# A nanobody against a HicA family toxin

The surface that this nanobody covers combines a helical stretch carrying exposed hydrophobic side chains, strands bearing lysines, and polar loops. It belongs to a type II toxin-antitoxin system HicA family toxin from Methanosarcinaceae.

Target sequence: MRYKCREIEHALKKKGFVEIRSHNHKKFYFQNRSGRFPIKTITSHSNPEYSGILLSQLIHQLHLSPEQFHDLIQCPLSKEKLEEIYVSKFSK

Starting nanobody: QVQLVESGGGLVQPGGRLRLSCAASGFTFSRLLLQWYRQSPGTERELVAAISRSGNGTDYGDSVKGRFTISRDNAKTTVYLEMNSLKPEDTATYYCSALDDDDEYWGRGTQVTVSS

In silico complex, binder last:
Amino acid sequence: MRYKCREIEHALKKKGFVEIRSHNHKKFYFQNRSGRFPIKTITSHSNPEYSGILLSQLIHQLHLSPEQFHDLIQCPLSKEKLEEIYVSKFSK
Amino acid sequence: QVQLVESGGGLVQPGGRLRLSCAASGFTFSRLLLQWYRQSPGTERELVAAISRSGNGTDYGDSVKGRFTISRDNAKTTVYLEMNSLKPEDTATYYCSALDDDDEYWGRGTQVTVSS
């Protein structure tokens, strides 16, 4: 699996992540109207494509399977479905 | 406070070898994904090599694959880049980078110059 950094960033923003930009990287946090989730990842300004161990770490930080991550990028995984996944994993 | 300090850069002939070191302090080192990047003047910074937290996974940029080796020593809290068969195109400032769960950290870099 290989994804462009801009492709990942676009999908995260579209699916409900909040972006905070730093000098060398961007941080992405998931939140909804009920509050925070312990779900965050970063993307580097220095890494135009993600594959291998860098991609695996990013997917792990998002608490998704590789298949769910693919669906997030390719749009079958909607913002509403993503929220349902995260509520199921982290709500209490 | 956290710190990454690169060393081992220098001037070397084409075909030569160098070993870069990056000493990490203030981290829980075993939780870091470690990377080497490089940048020449007028170019974008590019990934050279990365090594997983466990040390079992490595990735390399296409231009250095087969010539460079990344490794880590958790006891010394140090990541290494062994550079063999060096070419003038490898001339750059080499940066150590560490990625934990929250942030990305950078060293100040070490210069490598490959010239006859």

Numbering runs sequentially along each chain, without an antibody scheme. All structures and binding effects here are computed, and none is measured in a laboratory. Each variant is compared with the parent, the best design so far.

At the start, the binder's CDR1 and CDR2 lie against the target's helix around I53, L54 and Q57. CDR3 reaches the target's H25, K27, K40, I42 and S44, while framework residues meet its N24 and S46.

## 1. S52G

With S52G in CDR2, computed binding goes down sharply. The serine only grazes the target's I53, and the glycine variant has no reliable placement on the target. So slight a contact does not explain the loss, though glycine may loosen the loop.

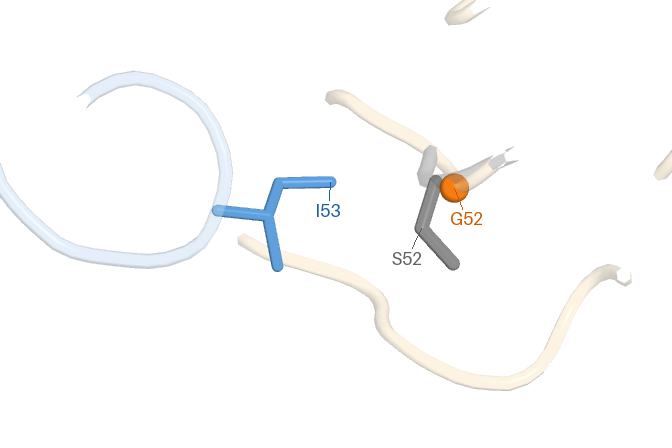
S52G near the target's I53, with the old side chain gray, the new one orange and target residues blue. In every panel, a dashed line is a polar contact in that particular model; only those that persist from model to model count as bonds in the text.

## 2. Q35R and D101R

Q35R in CDR1 and D101R in CDR3 together underperform badly in silico. In the parent, Q35 brushes the target's L54, and D101 brushes its K40 and Q61. The variant cannot be placed with confidence. Crowding near L54 or repulsion from K40 could be responsible, but the two substitutions cannot be separated.

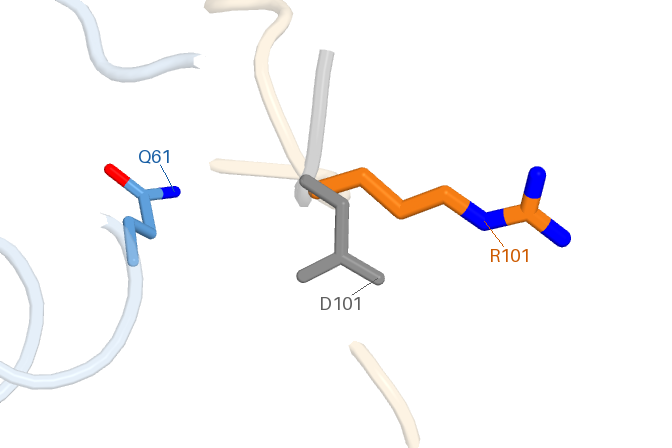
D101R with the target's Q61.

## 3. G57W

G57W in CDR2 is predicted to be very harmful. The glycine sits at the fringe of the target's I53, and with tryptophan the binding arrangement becomes uncertain. A broad, rigid ring may be hard to accommodate beside this helix.

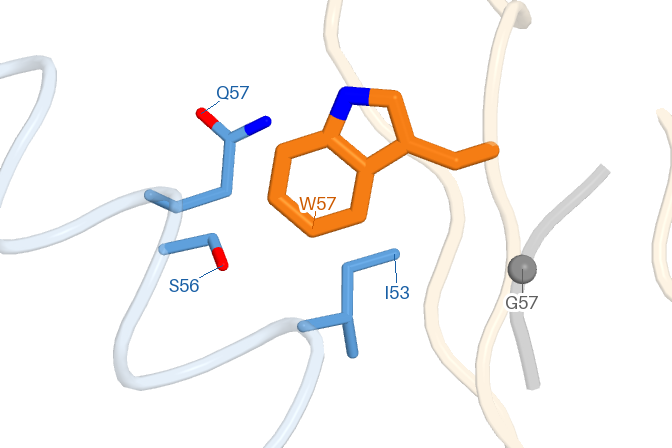
G57W with the target's I53, S56 and Q57.

## 4. L99Y

L99Y in CDR3 scores far below the parent in the calculation. Leucine makes a hydrophobic contact with the target's I42, whereas tyrosine yields no dependable model of the complex. The space probably suits a compact aliphatic group better than a ring with a hydroxyl.

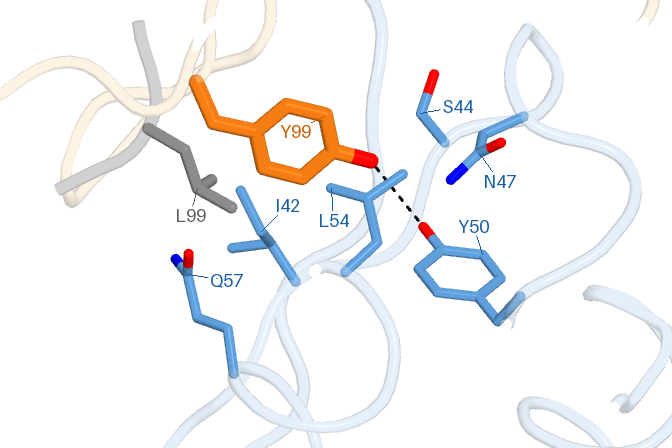
L99Y with the target's I42, S44, N47, Y50, L54 and Q57.

## 5. D59L and D102L

When D59L in CDR2 joins D102L in CDR3, computed binding falls steeply. The binder's D59 rests against the target's G52 and I53 and hydrogen bonds to the I53 backbone, while D102 forms a salt bridge with the target's K40. Leucine can supply neither polar interaction, which may be why no convincing complex emerges. Either loss could dominate.

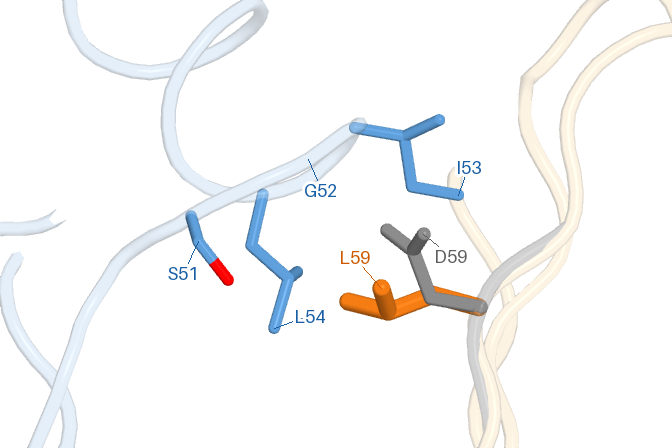
D59L, laid onto the parent's pose, with the target's S51, G52, I53 and L54.

## 6. L33Q and R53Y

The pair L33Q in CDR1 and R53Y in CDR2 underperforms in silico. The binder's L33 lies against the target's I53, L54 and Q57, while its R53 only skims the target's Q57 and Q61. The variant's position is uncertain. A polar amide on a hydrophobic patch is a plausible cause, although the tyrosine may contribute.

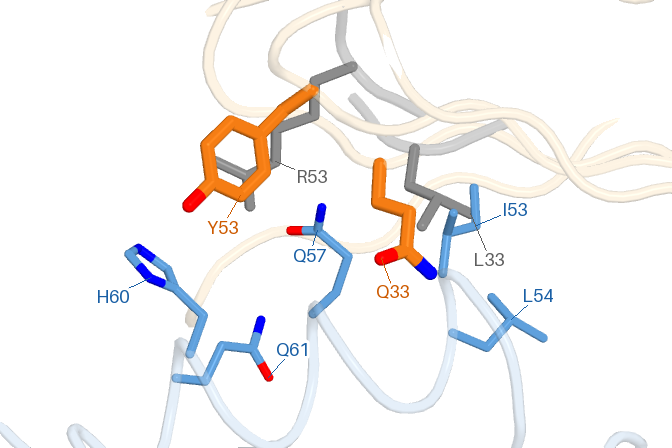
L33Q and R53Y with the target's I53, L54, Q57, H60 and Q61.

## 7. R53S and L99E

Combining R53S in CDR2 with L99E in CDR3 is predicted to be strongly harmful, and no trustworthy pose results. Serine replaces an arginine that has little contact with the target, while glutamate puts a charge where leucine meets the target's I42. Burying that charge seems the likelier problem, but it is not tested alone.

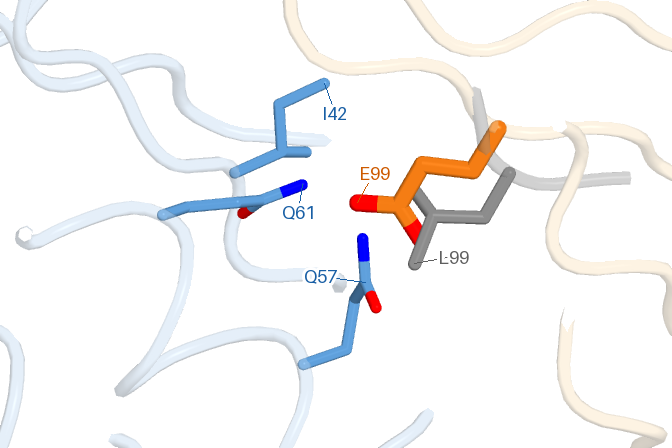
L99E with the target's I42, Q57 and Q61.

## 8. G57E

G57E in CDR2 is predicted to be harmless, with no clear gain. Glutamate leans on the target's I53, which glycine hardly reaches, but the binder's L33 loses its contact with that residue. The two changes may offset each other. Unlike tryptophan, a flexible chain appears to fit here. The parent is retained.

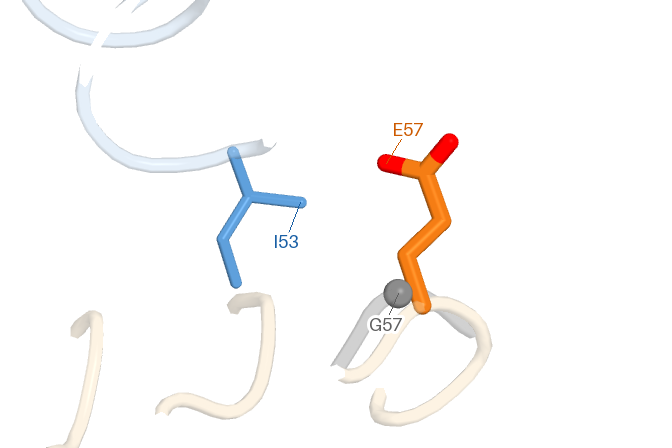
G57E with the target's I53.

## 9. L33K

Computed binding drops heavily with L33K in CDR1. Leucine's contacts with the target's I53, L54 and Q57 give way to an unresolved binding mode. As with the glutamine variant, a polar group on this largely hydrophobic patch is the probable difficulty.

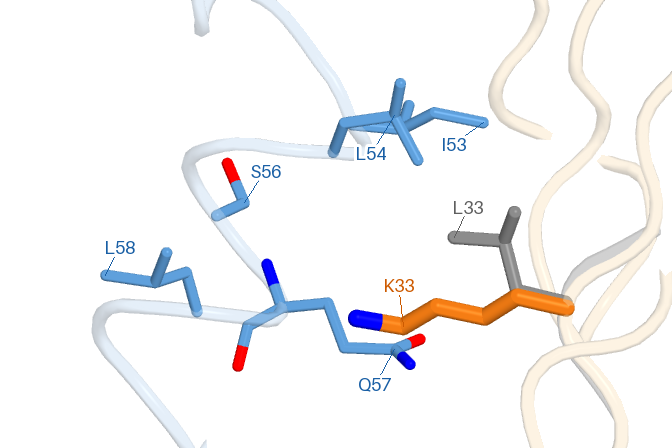
L33K, laid onto the parent's pose, with the target's I53, L54, S56, Q57 and L58.

## 10. E104W

E104W in CDR3 outperforms the parent in silico. Glutamate touches the target's H25 and hydrogen bonds to its S44. Tryptophan gives up that bond but nestles among the target's H25, I42, T43, S44, N47, Y50 and L54, suggesting that the ring fills space glutamate leaves open.

The framework contacts shift too. The binder's Y37 leaves the target's S46 to touch and hydrogen bond with its N47, and the binder's L47 meets the target's L54. This variant becomes the parent.

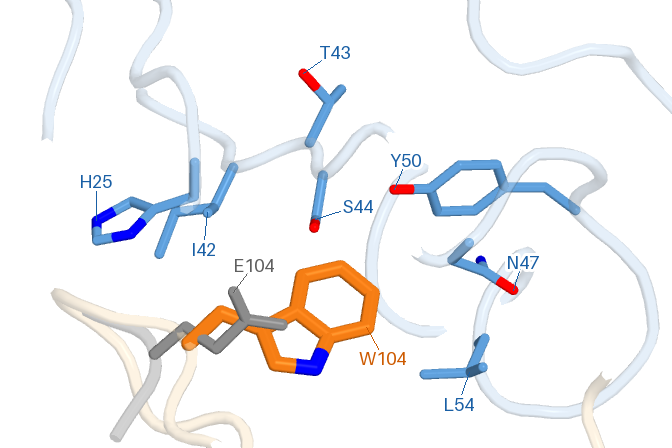
E104W with the target's H25, I42, T43, S44, N47, Y50 and L54.

## 11. L33I and D103N

With L33I in CDR1 and D103N in CDR3, computed binding goes up. Isoleucine keeps contact with the target's I53 and Q57 but not L54. Asparagine still touches and hydrogen bonds to the target's H25, as aspartate does in the parent, but forfeits the salt bridge to K27.

Elsewhere, the binder's R53 gains a hydrogen bond to the target's Q57, and its D101 gains a backbone hydrogen bond with the target's Q61. These may outweigh the losses, though neither substitution can take sole credit. Both are carried forward.

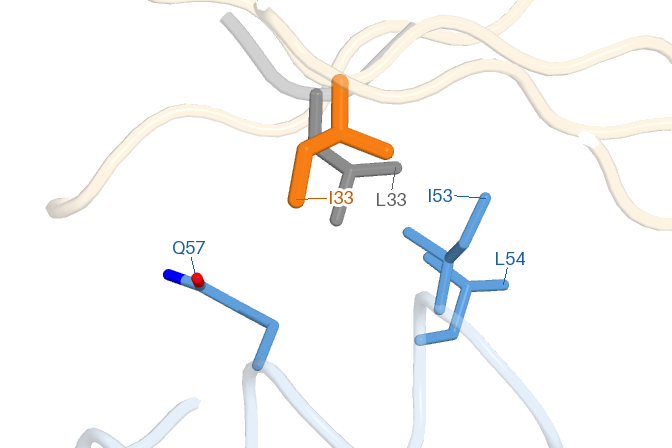
L33I with the target's I53, L54 and Q57.

## 12. S52I and D101E

S52I in CDR2 with D101E in CDR3 scores about level with the parent in the calculation. Isoleucine makes fuller contact with the target's I53 than serine does. Glutamate keeps the backbone hydrogen bond with the target's Q61 and adds another bond to it. These extra contacts bring no evident benefit, and neither substitution is kept.

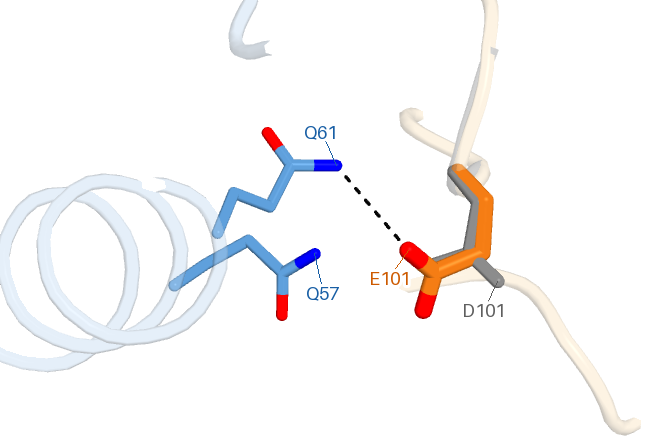
D101E with the target's Q57 and Q61.

## 13. I33P and D102Q

I33P in CDR1 plus D102Q in CDR3 sends computed binding far down. Proline still meets the target's I53 and Q57. Glutamine preserves a backbone hydrogen bond with the target's K27 but loses the K40 salt bridge.

The binder's L99 gains a backbone hydrogen bond with the target's Q57, and D101 now touches its K40. However, the binder's Y37 no longer rests against the target's N47, and both hydrogen bonds gained in variant 11 disappear. The missing charge, a loop distorted by proline, or both could be responsible.

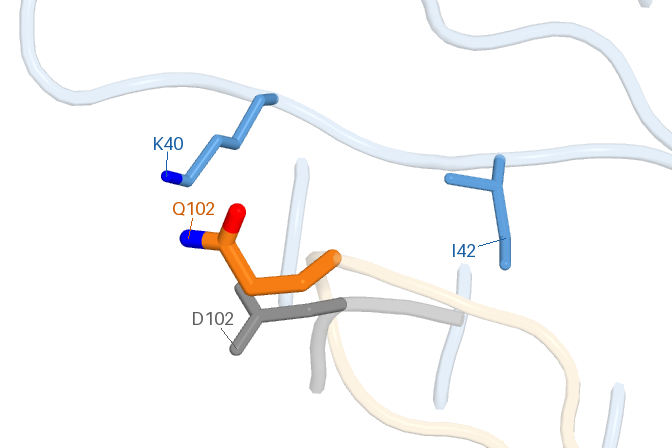
D102Q with the target's K40 and I42.

## 14. G57R and T58I

The CDR2 substitutions G57R and T58I are jointly predicted to be helpful. Arginine settles against the target's I53, while position 58 remains at that residue's margin. The binder's W104 also gains a backbone hydrogen bond with the target's H25. Arginine's long aliphatic stem may cover I53 well, but glutamate reaches it too without a gain, so the cause stays open. The pair enters the parent.

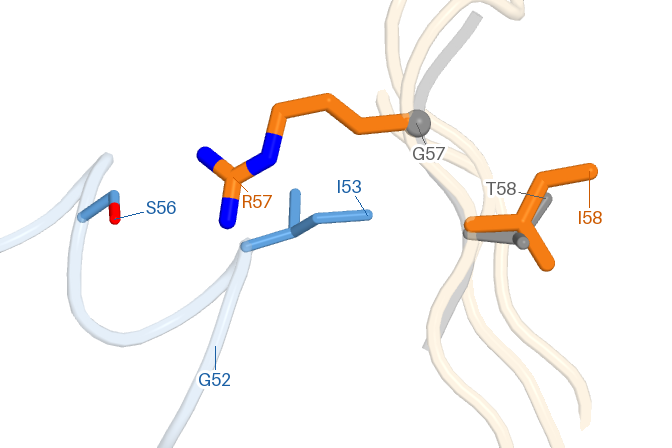
G57R and T58I with the target's G52, I53 and S56.

## 15. R53E

R53E in CDR2 leaves computed binding essentially unchanged. Arginine's hydrogen bond to the target's Q57 shrinks to a glancing contact with glutamate, implying that neither the bond nor the positive charge matters much here. The parent keeps its arginine.

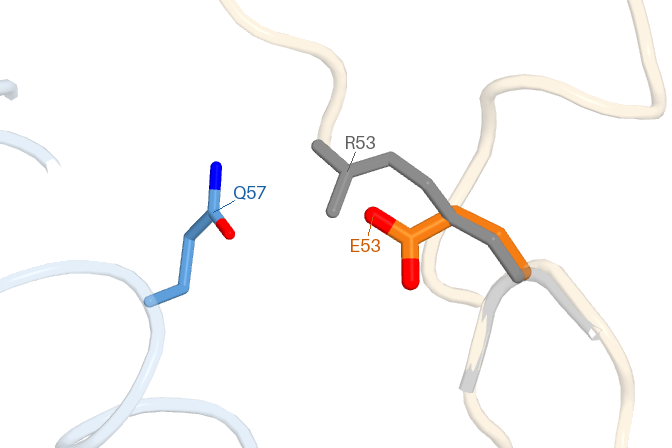
R53E with the target's Q57.

## 16. Q35W

Q35W in CDR1 scores well below the parent, a large predicted loss. Glutamine now sits against the target's L54, and the tryptophan variant has no credible docked arrangement. As with arginine in variant 2, there may be too little room for a larger side chain.

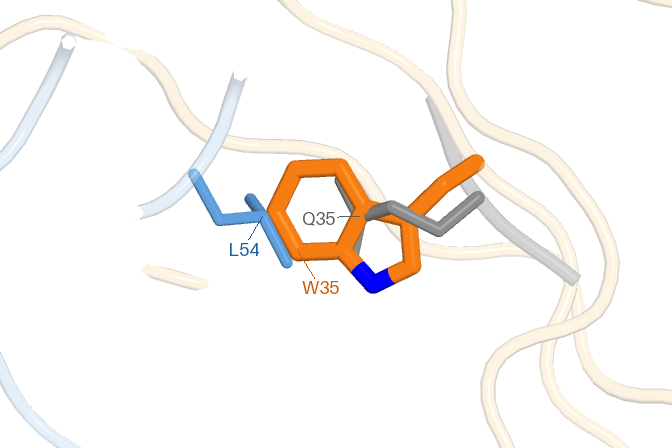
Q35W with the target's L54.

## What this target wants from a binder

The best design is variant 14, which carries L33I, G57R, T58I, D103N and E104W. Its modelled interface is confident, and it far outperforms the starting nanobody in silico.

Final nanobody: QVQLVESGGGLVQPGGRLRLSCAASGFTFSRLILQWYRQSPGTERELVAAISRSGNRIDYGDSVKGRFTISRDNAKTTVYLEMNSLKPEDTATYYCSALDDDNWYWGRGTQVTVSS

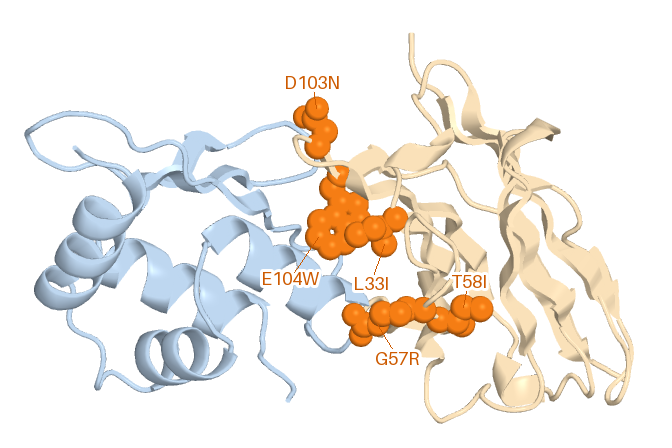
The final complex, with the target pale blue, the binder pale orange and side chains that differ from the start as orange spheres.

The predictions favor a large aromatic at binder position 104, between the target's H25, I42, Y50 and L54. This is the only gain traced to a single substitution. They also favor aliphatic side chains at binder position 33, against the target's helix, and at 99, against its I42.

Among the binder's polar residues, D59 bonds to the target's I53 backbone and D102 pairs with its K40. Both look worth keeping, although they are changed only in paired substitutions. Neutral N103 suffices beside the target's H25. Binder position 57 accepts a long, flexible chain over the target's I53, and position 53 tolerates either charge.

The predictions disfavor glycine at binder position 52, lysine at 33, and bulky rings at 35, 57 and 99. Paired substitutions also caution against glutamine or proline at 33, a charge at 99, and arginine at 35 or 101.